Nanobody replacements against an ATP synthase delta/epsilon subunit domain

Target, an ATP synthase F1 complex delta/epsilon subunit N-terminal domain-containing protein from Katanobacteria: MLNTIPKDIKLFLNMQSQDRVFHKGGVETVTGLNDKGEFDILPQHANFISLVRNYIIIDKGLKTEKKFAIAKGILRTTKNRVDIFLD

Starting nanobody (VHH): QVQLVESGGGMVQPGGSLRLSCAASGFTFSSYLMSWVRRAPGKGPEWVSTIFRDGSYTYYADSVKGRFTISRDNAKNTLYLQMNSLKPEDTALYYCARNDNLIISTDGLDYWGQGTQVTVSS

Modelled complex:
Amino acid sequence: MLNTIPKDIKLFLNMQSQDRVFHKGGVETVTGLNDKGEFDILPQHANFISLVRNYIIIDKGLKTEKKFAIAKGILRTTKNRVDIFLD
Amino acid sequence: QVQLVESGGGMVQPGGSLRLSCAASGFTFSSYLMSWVRRAPGKGPEWVSTIFRDGSYTYYADSVKGRFTISRDNAKNTLYLQMNSLKPEDTALYYCARNDNLIISTDGLDYWGQGTQVTVSS
């Protein structure tokens, strides 16, 4: 069935500082905050680079939601991968 | 060894205010996020508020936004919670806790104090 829900469509998030990894693994969504406001990254998102500040939320609105406190960082997406580099 | 000692709890009428303090020792206080967590009678722990290590950002549970203010004084190794417009549902044992992993919830907390009781009743 071509319209069945695909089994493993997720983002892979790597969130780290220079010396520590804070999250590495699959997530459904990533939510960040930049100077234009809150934004969401979903699977199959186009390439995107943004500053982020204040917080990162994974799986916003889902049972697996987690919110992270950050000062600032750089978020980059490629295909289904999200890299967040924190100061 | 890490120590967190809460104080400032007590009994107050609805609409009243209290200020909680948490004295920290045994670690570099200014290097850690700090949180307040509460446990109401018969319930599991509920995250209340978190403050970033330099105080630049604060985070609140929806149930306390606009009424509670978290702050810290890194020179005195002290965390604060100003609680205004208190309601009976704020009745709980309030814990100061250290955050080791940036997570804004009870899951990111590695050391907890003994708690200070807040009771809001007429």

The site comprises target strand residues R20, F22, Y55 and K66 through A71, plus target loop residue N54. In the nanobody's CDR2, F52, Y57 and Y59 together cover target N54 and A69 through A71. CDR3 lies along a target strand, with L102 and I104 forming backbone hydrogen bonds to target A69 and K67, respectively.

All structures and binding outcomes here come from computational prediction, not experiment. Numbering runs sequentially along each chain, and residues belong to the nanobody unless marked as the target's. Each mutant is built on and compared with the template, the best design so far, beginning with the starting nanobody.

1. What does F52Y/Y57I/N101G/L102G do to binding? Result: It is predicted to weaken binding greatly, and the mutant cannot be placed reliably. In the template, L102 rests against target F22 and F68. Glycines remove side chains and may loosen CDR3, but the CDR2 replacements could also be responsible.

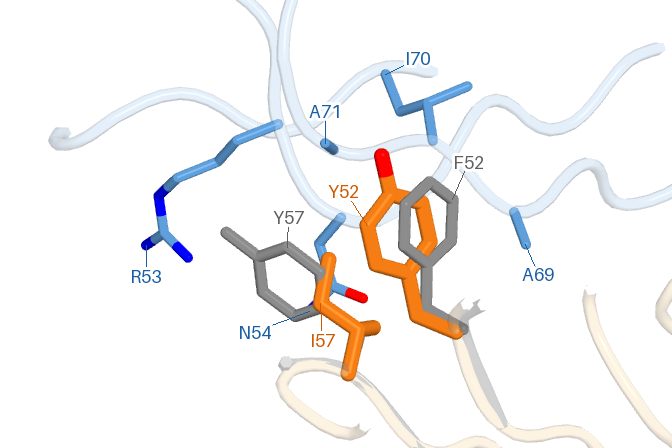
F52Y/Y57I overlaid on the template's pose, with old side chains gray, new ones orange and target residues, including N54 and A71, blue. The close-ups each come from a single predicted structure, whose polar contacts are dashed; the text follows the consensus of the predictions, so the two can differ.

2. How does F52M fare? Result: This replacement is predicted to strengthen binding. M52 meets target A69, I70 and A71 just as F52 does, so the contacts alone do not explain the gain. A flexible, unbranched side chain may fit this nonpolar stretch better than a rigid ring. The template now carries M52.

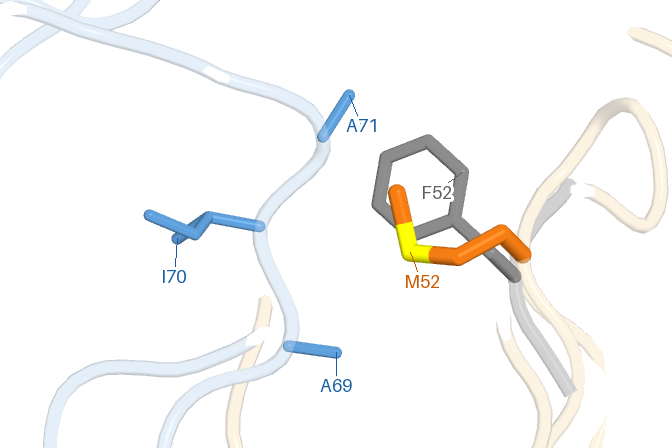
F52M beside target A69, I70 and A71.

3. What follows from M52Y/Y59N/L102M/I103M? Result: Binding is predicted to weaken sharply, with no dependable model of the complex. The replacements disturb both Y59, which hydrogen-bonds to target N54, and the CDR3 side chains covering target F68, so no single cause can be assigned.

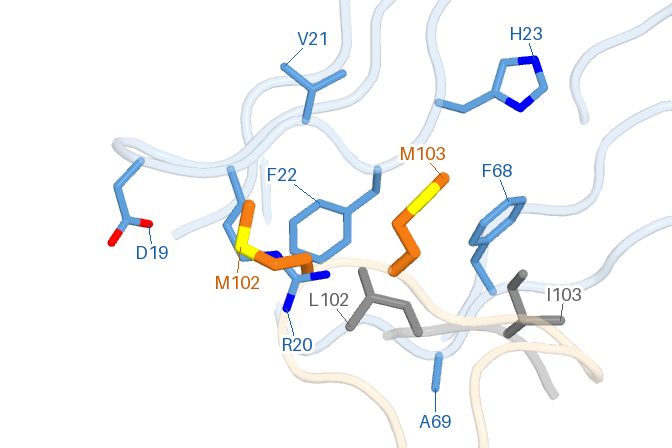
L102M/I103M overlaid on the template's pose, near target F22, F68 and A69.

4. Does Y57P help or hurt? Result: It is predicted to weaken binding severely. Y57 lies against target N54 and A71, whereas the mutant finds no clear bound position. Proline removes the aromatic ring and restricts the backbone, which may distort CDR2.

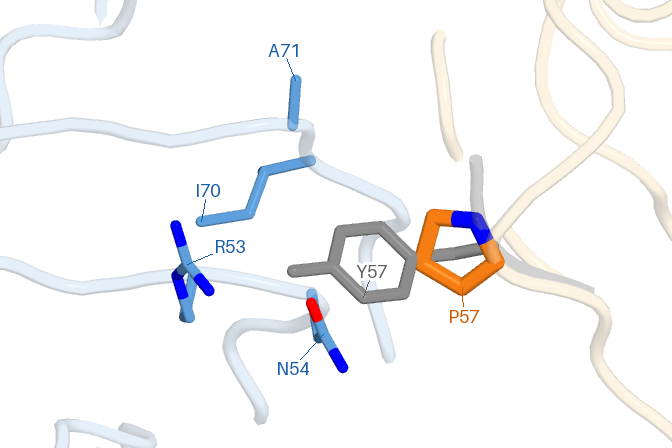
Y57P with target R53, N54, I70 and A71.

5. What is the effect of M52I/Y57L/D100E/I104Y? Result: The set is predicted to weaken binding greatly, leaving the docking uncertain. In the template, D100 forms a salt bridge with target R20, and I104 sits against target K67, F68 and A69. Tyrosine may be too bulky at 104, though this mutant does not isolate it.

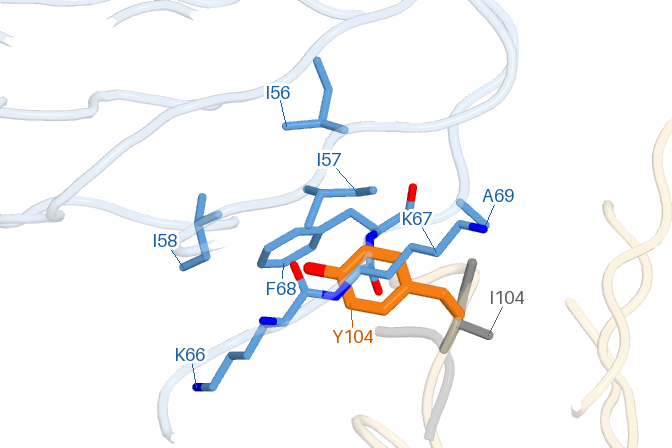
I104Y overlaid on the template's pose, near target K67, F68 and A69.

6. How does L33P/Y57H/D100H/L102N compare with the template? Result: Predicted binding is far weaker, and no convincing complex emerges. The mutant gives up the negative charge facing target R20, offers a polar amide to target F22 and F68, and puts proline in CDR1. Any of these, or losing Y57, could contribute.

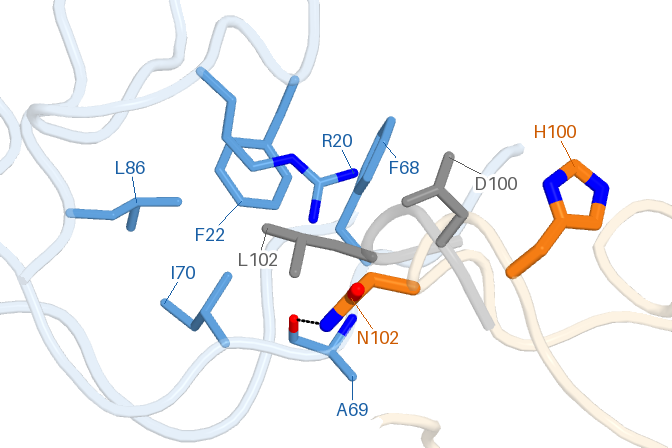
D100H/L102N with target R20, F22 and F68.

7. What happens with M52V/Y57N/L102M/I104D? Result: These replacements are predicted to weaken binding drastically, and the new contacts cannot be trusted. All the replaced side chains touch the target in the template. Aspartate seems poorly suited to the nonpolar contact with target F68 and A69, but its share is unknown here.

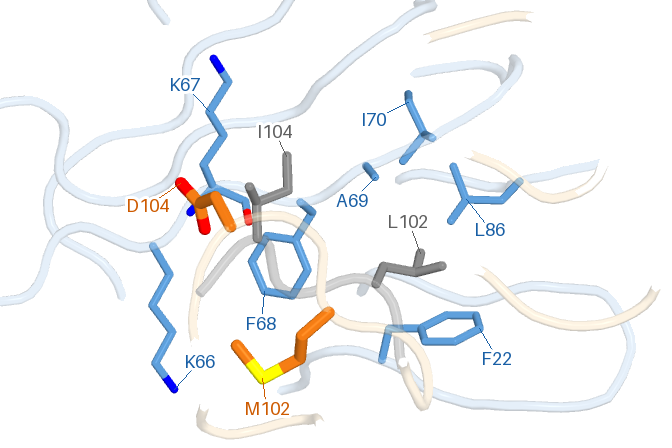
L102M/I104D overlaid on the template's pose, near target F22, K67 and F68.

8. What does L102F do? Result: Binding is predicted to strengthen. F102 keeps the backbone hydrogen bond to target A69 and the contact with target F22, while trading target F68 for R20. An aromatic face can pair well with both another ring and arginine's flat charged group, which may explain the gain. F102 joins M52 in the template.

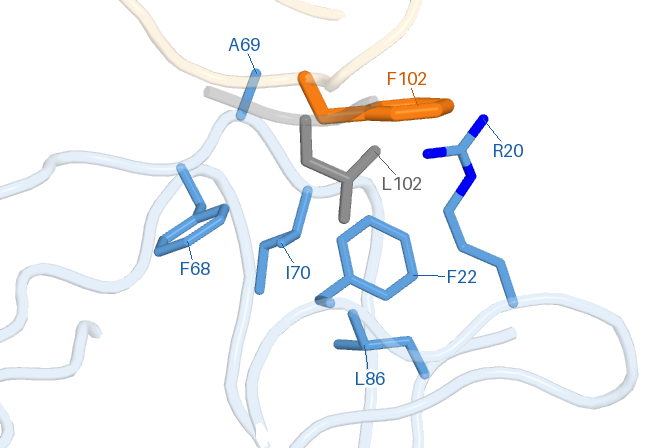
L102F among target R20, F22, F68 and A69.

9. How does M52S/Y57L/I103E/I104L fare? Result: It is predicted to leave binding about the same, so the template stays. S52 makes no lasting contact, L57 keeps target N54 but loses A71, and L104 loses target A69. Y59 also gives up a hydrogen bond to target N54. E103, like I103, touches target K66 and F68, and its charge near the lysine may offset the losses.

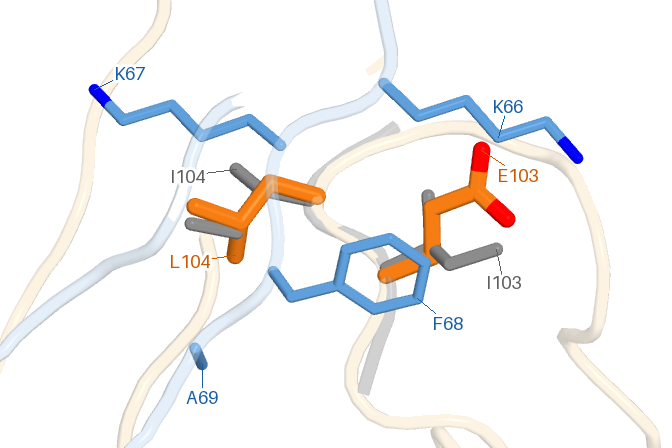
I103E/I104L along target K66 through A69.

10. What is the outcome of I104A? Result: A large weakening of binding is predicted, with no reliable placement. I104 spans target K67, F68 and A69. Alanine could still form the backbone hydrogen bond to target K67, so the loss suggests that side-chain packing is needed to support that pairing.

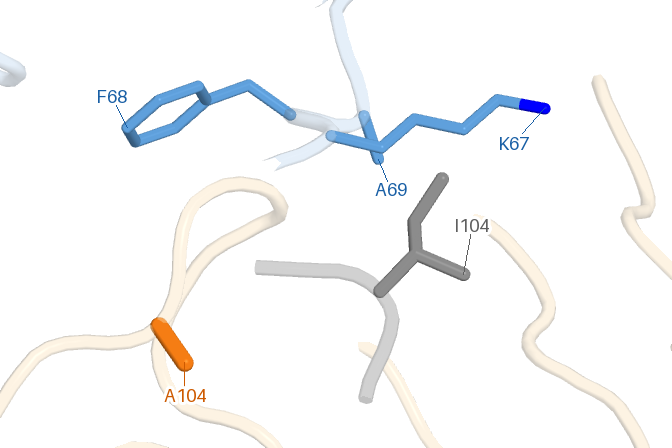
I104A overlaid on the template's pose, near target K67, F68 and A69.

11. What about I104Y? Result: This too is predicted to weaken binding greatly, and no clear complex forms in the model. Tyrosine offers more surface than isoleucine, but its long ring probably cannot fit against target K67, F68 and A69 while the backbones stay paired.

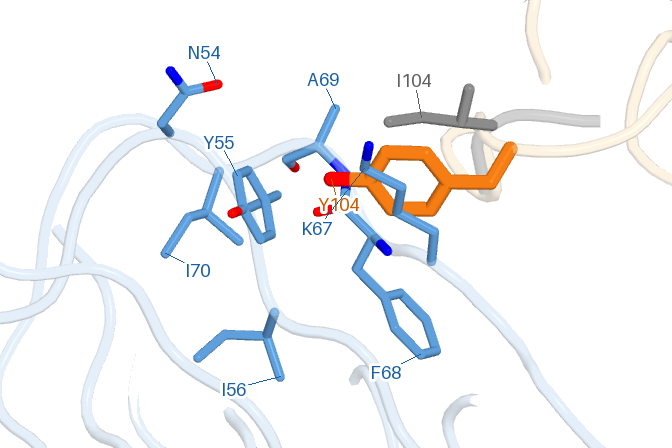
I104Y overlaid on the template's pose, near target Y55, K67 and A69.

12. How does Y57V affect binding? Result: It is predicted to weaken binding. V57 touches target N54 but no longer A71, and Y59 swaps a hydrogen bond to target N54 for one to the backbone of target I70. Leucine shows similar losses in mutant 9, so valine's shorter, beta-branched shape may also matter.

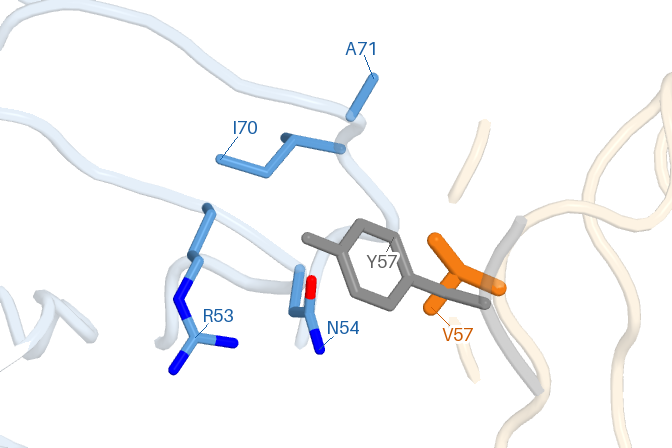
Y57V beside target N54, I70 and A71.

13. What does Y57L/D100N/I103E/I104L do? Result: The combination is predicted to strengthen binding, and it becomes the template. N100 retains the backbone hydrogen bond to target R20, E103 lies against target K66 and F68, and L104 preserves isoleucine's contacts. L57 loses target A71, and Y59 loses a hydrogen bond to target N54. Attraction between E103 and target K66 may outweigh those losses, though no replacement is isolated. The advantage over mutant 9 lies in M52, N100 or both.

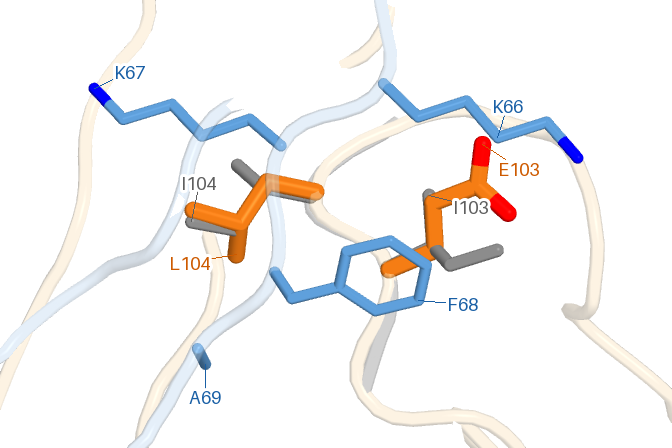
I103E/I104L with target K66, K67, F68 and A69.

14. What is the effect of N101V? Result: Binding is predicted to weaken sharply. Both asparagine and valine only graze target R20, F22 and F68, so the contacts do not explain it. Asparagine may help CDR3 adopt a shape that valine disfavors.

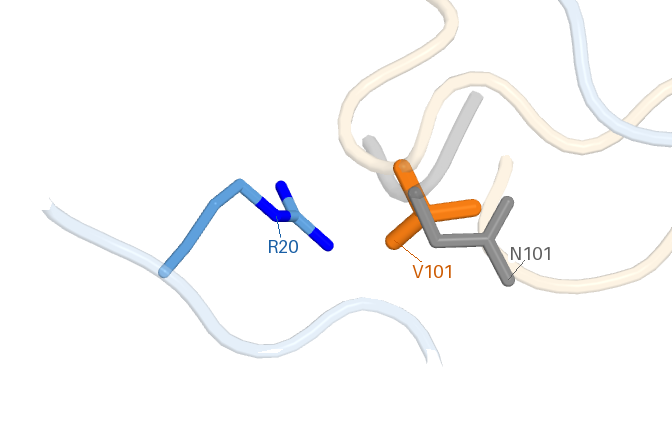
N101V near target R20.

15. Does L104D help or hurt? Result: It is predicted to weaken binding severely, leaving no trustworthy bound arrangement. L104 fits against target K67, F68 and A69. Despite the nearby lysine, aspartate probably loses too much nonpolar contact and is costly to withdraw from water.

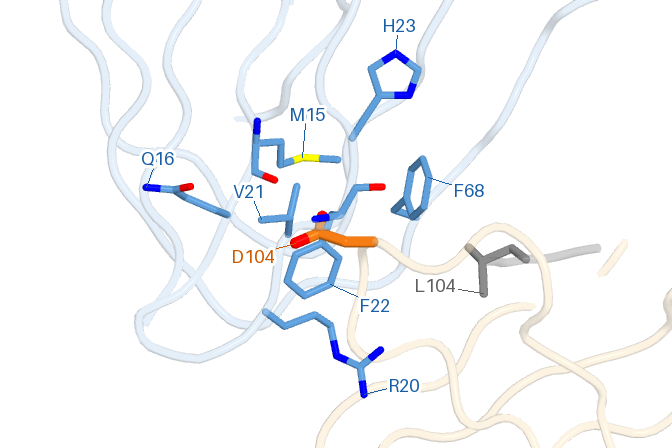
L104D overlaid on the template's pose, with target R20, F22 and F68.

16. How does M52L compare with the template? Result: The replacement is predicted to weaken binding. M52 now rests on target I70 and A71, whereas L52 only brushes target A69. Since phenylalanine also trails methionine, reach and flexibility seem to matter beyond nonpolar character alone.

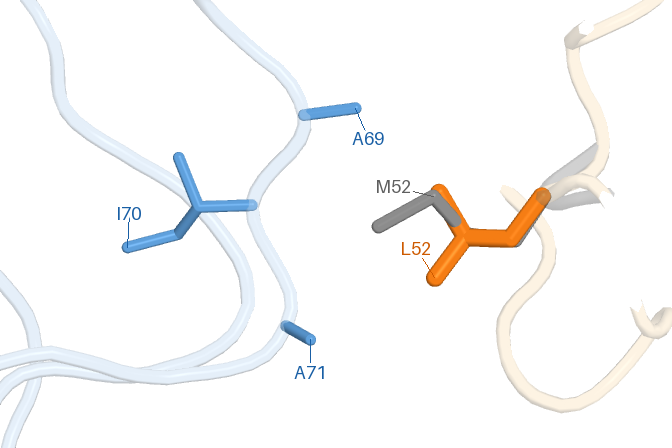
M52L beside target A69, I70 and A71.

17. What follows from E103R? Result: Weaker binding is predicted. R103 still contacts target K66 and F68, but brings a positive charge close to that lysine. Repulsion replacing attraction is the likely cause, which supports a useful role for glutamate here.

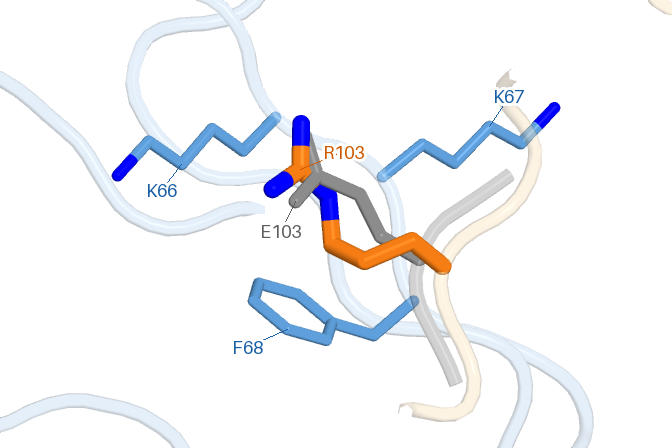
E103R with target K66, K67 and F68.

18. What happens with L33A/M52F/N100D/E103I? Result: The mutant is predicted to weaken binding greatly, and its position on the target is unresolved. It restores the starting residues at 52, 100 and 103 and trims L33, which only skims target A69. Mutants 2 and 17 suggest costs at 52 and 103, but the effects cannot be separated.

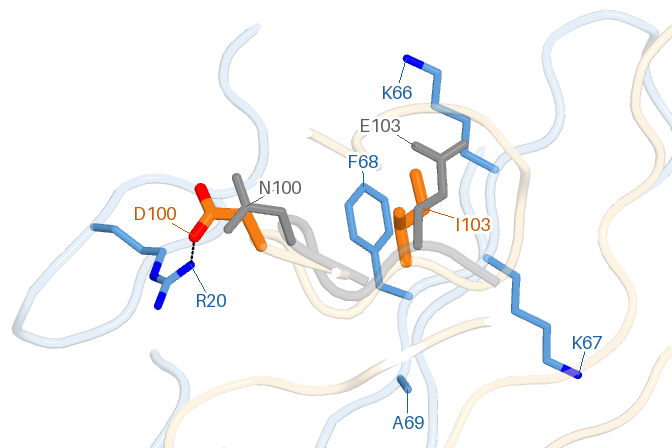
N100D/E103I near target R20, K66 and F68.

19. What does L104W do? Result: Binding is predicted to weaken drastically, with no credible docking. As with tyrosine, the large ring probably overfills the space that leucine occupies against target K67, F68 and A69.

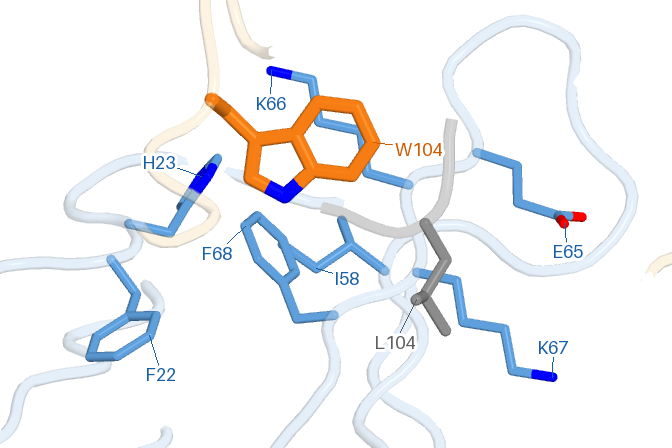
L104W overlaid on the template's pose, near target K66, K67 and F68.

The best design is mutant 13, which carries F52M/Y57L/D100N/L102F/I103E/I104L relative to the start. It is predicted to bind far more strongly than the starting nanobody, and its interface is modelled with moderate confidence.

Final sequence: QVQLVESGGGMVQPGGSLRLSCAASGFTFSSYLMSWVRRAPGKGPEWVSTIMRDGSLTYYADSVKGRFTISRDNAKNTLYLQMNSLKPEDTALYYCARNNNFELSTDGLDYWGQGTQVTVSS

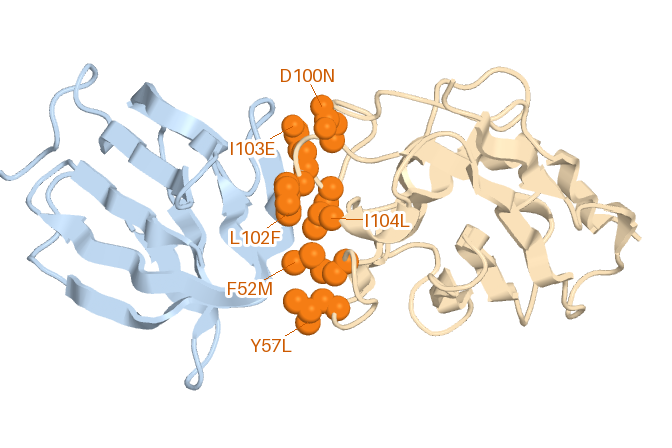
The whole final complex, with the target pale blue, the nanobody pale orange and side chains that differ from the start as orange spheres.

Against this target, the predictions favor a CDR3 whose backbone pairs with target K67 and A69, supported by well-matched side chains. These are phenylalanine at 102 against target R20 and F22, glutamate at 103 beside target K66, and a medium-sized aliphatic residue, leucine or isoleucine, at 104. Position 100 keeps a backbone hydrogen bond to target R20, and N101 is worth retaining despite its faint contact. In CDR2, they favor flexible methionine at 52 against target I70 and A71, with Y59 hydrogen-bonded to the backbone of target N54. Tyrosine or leucine serves at 57, although leucine is tested only alongside other replacements.

The predictions disfavor tiny, acidic or aromatic side chains at 104, positive charge at 103, valine at 101, proline or valine at 57, and leucine or phenylalanine in place of M52.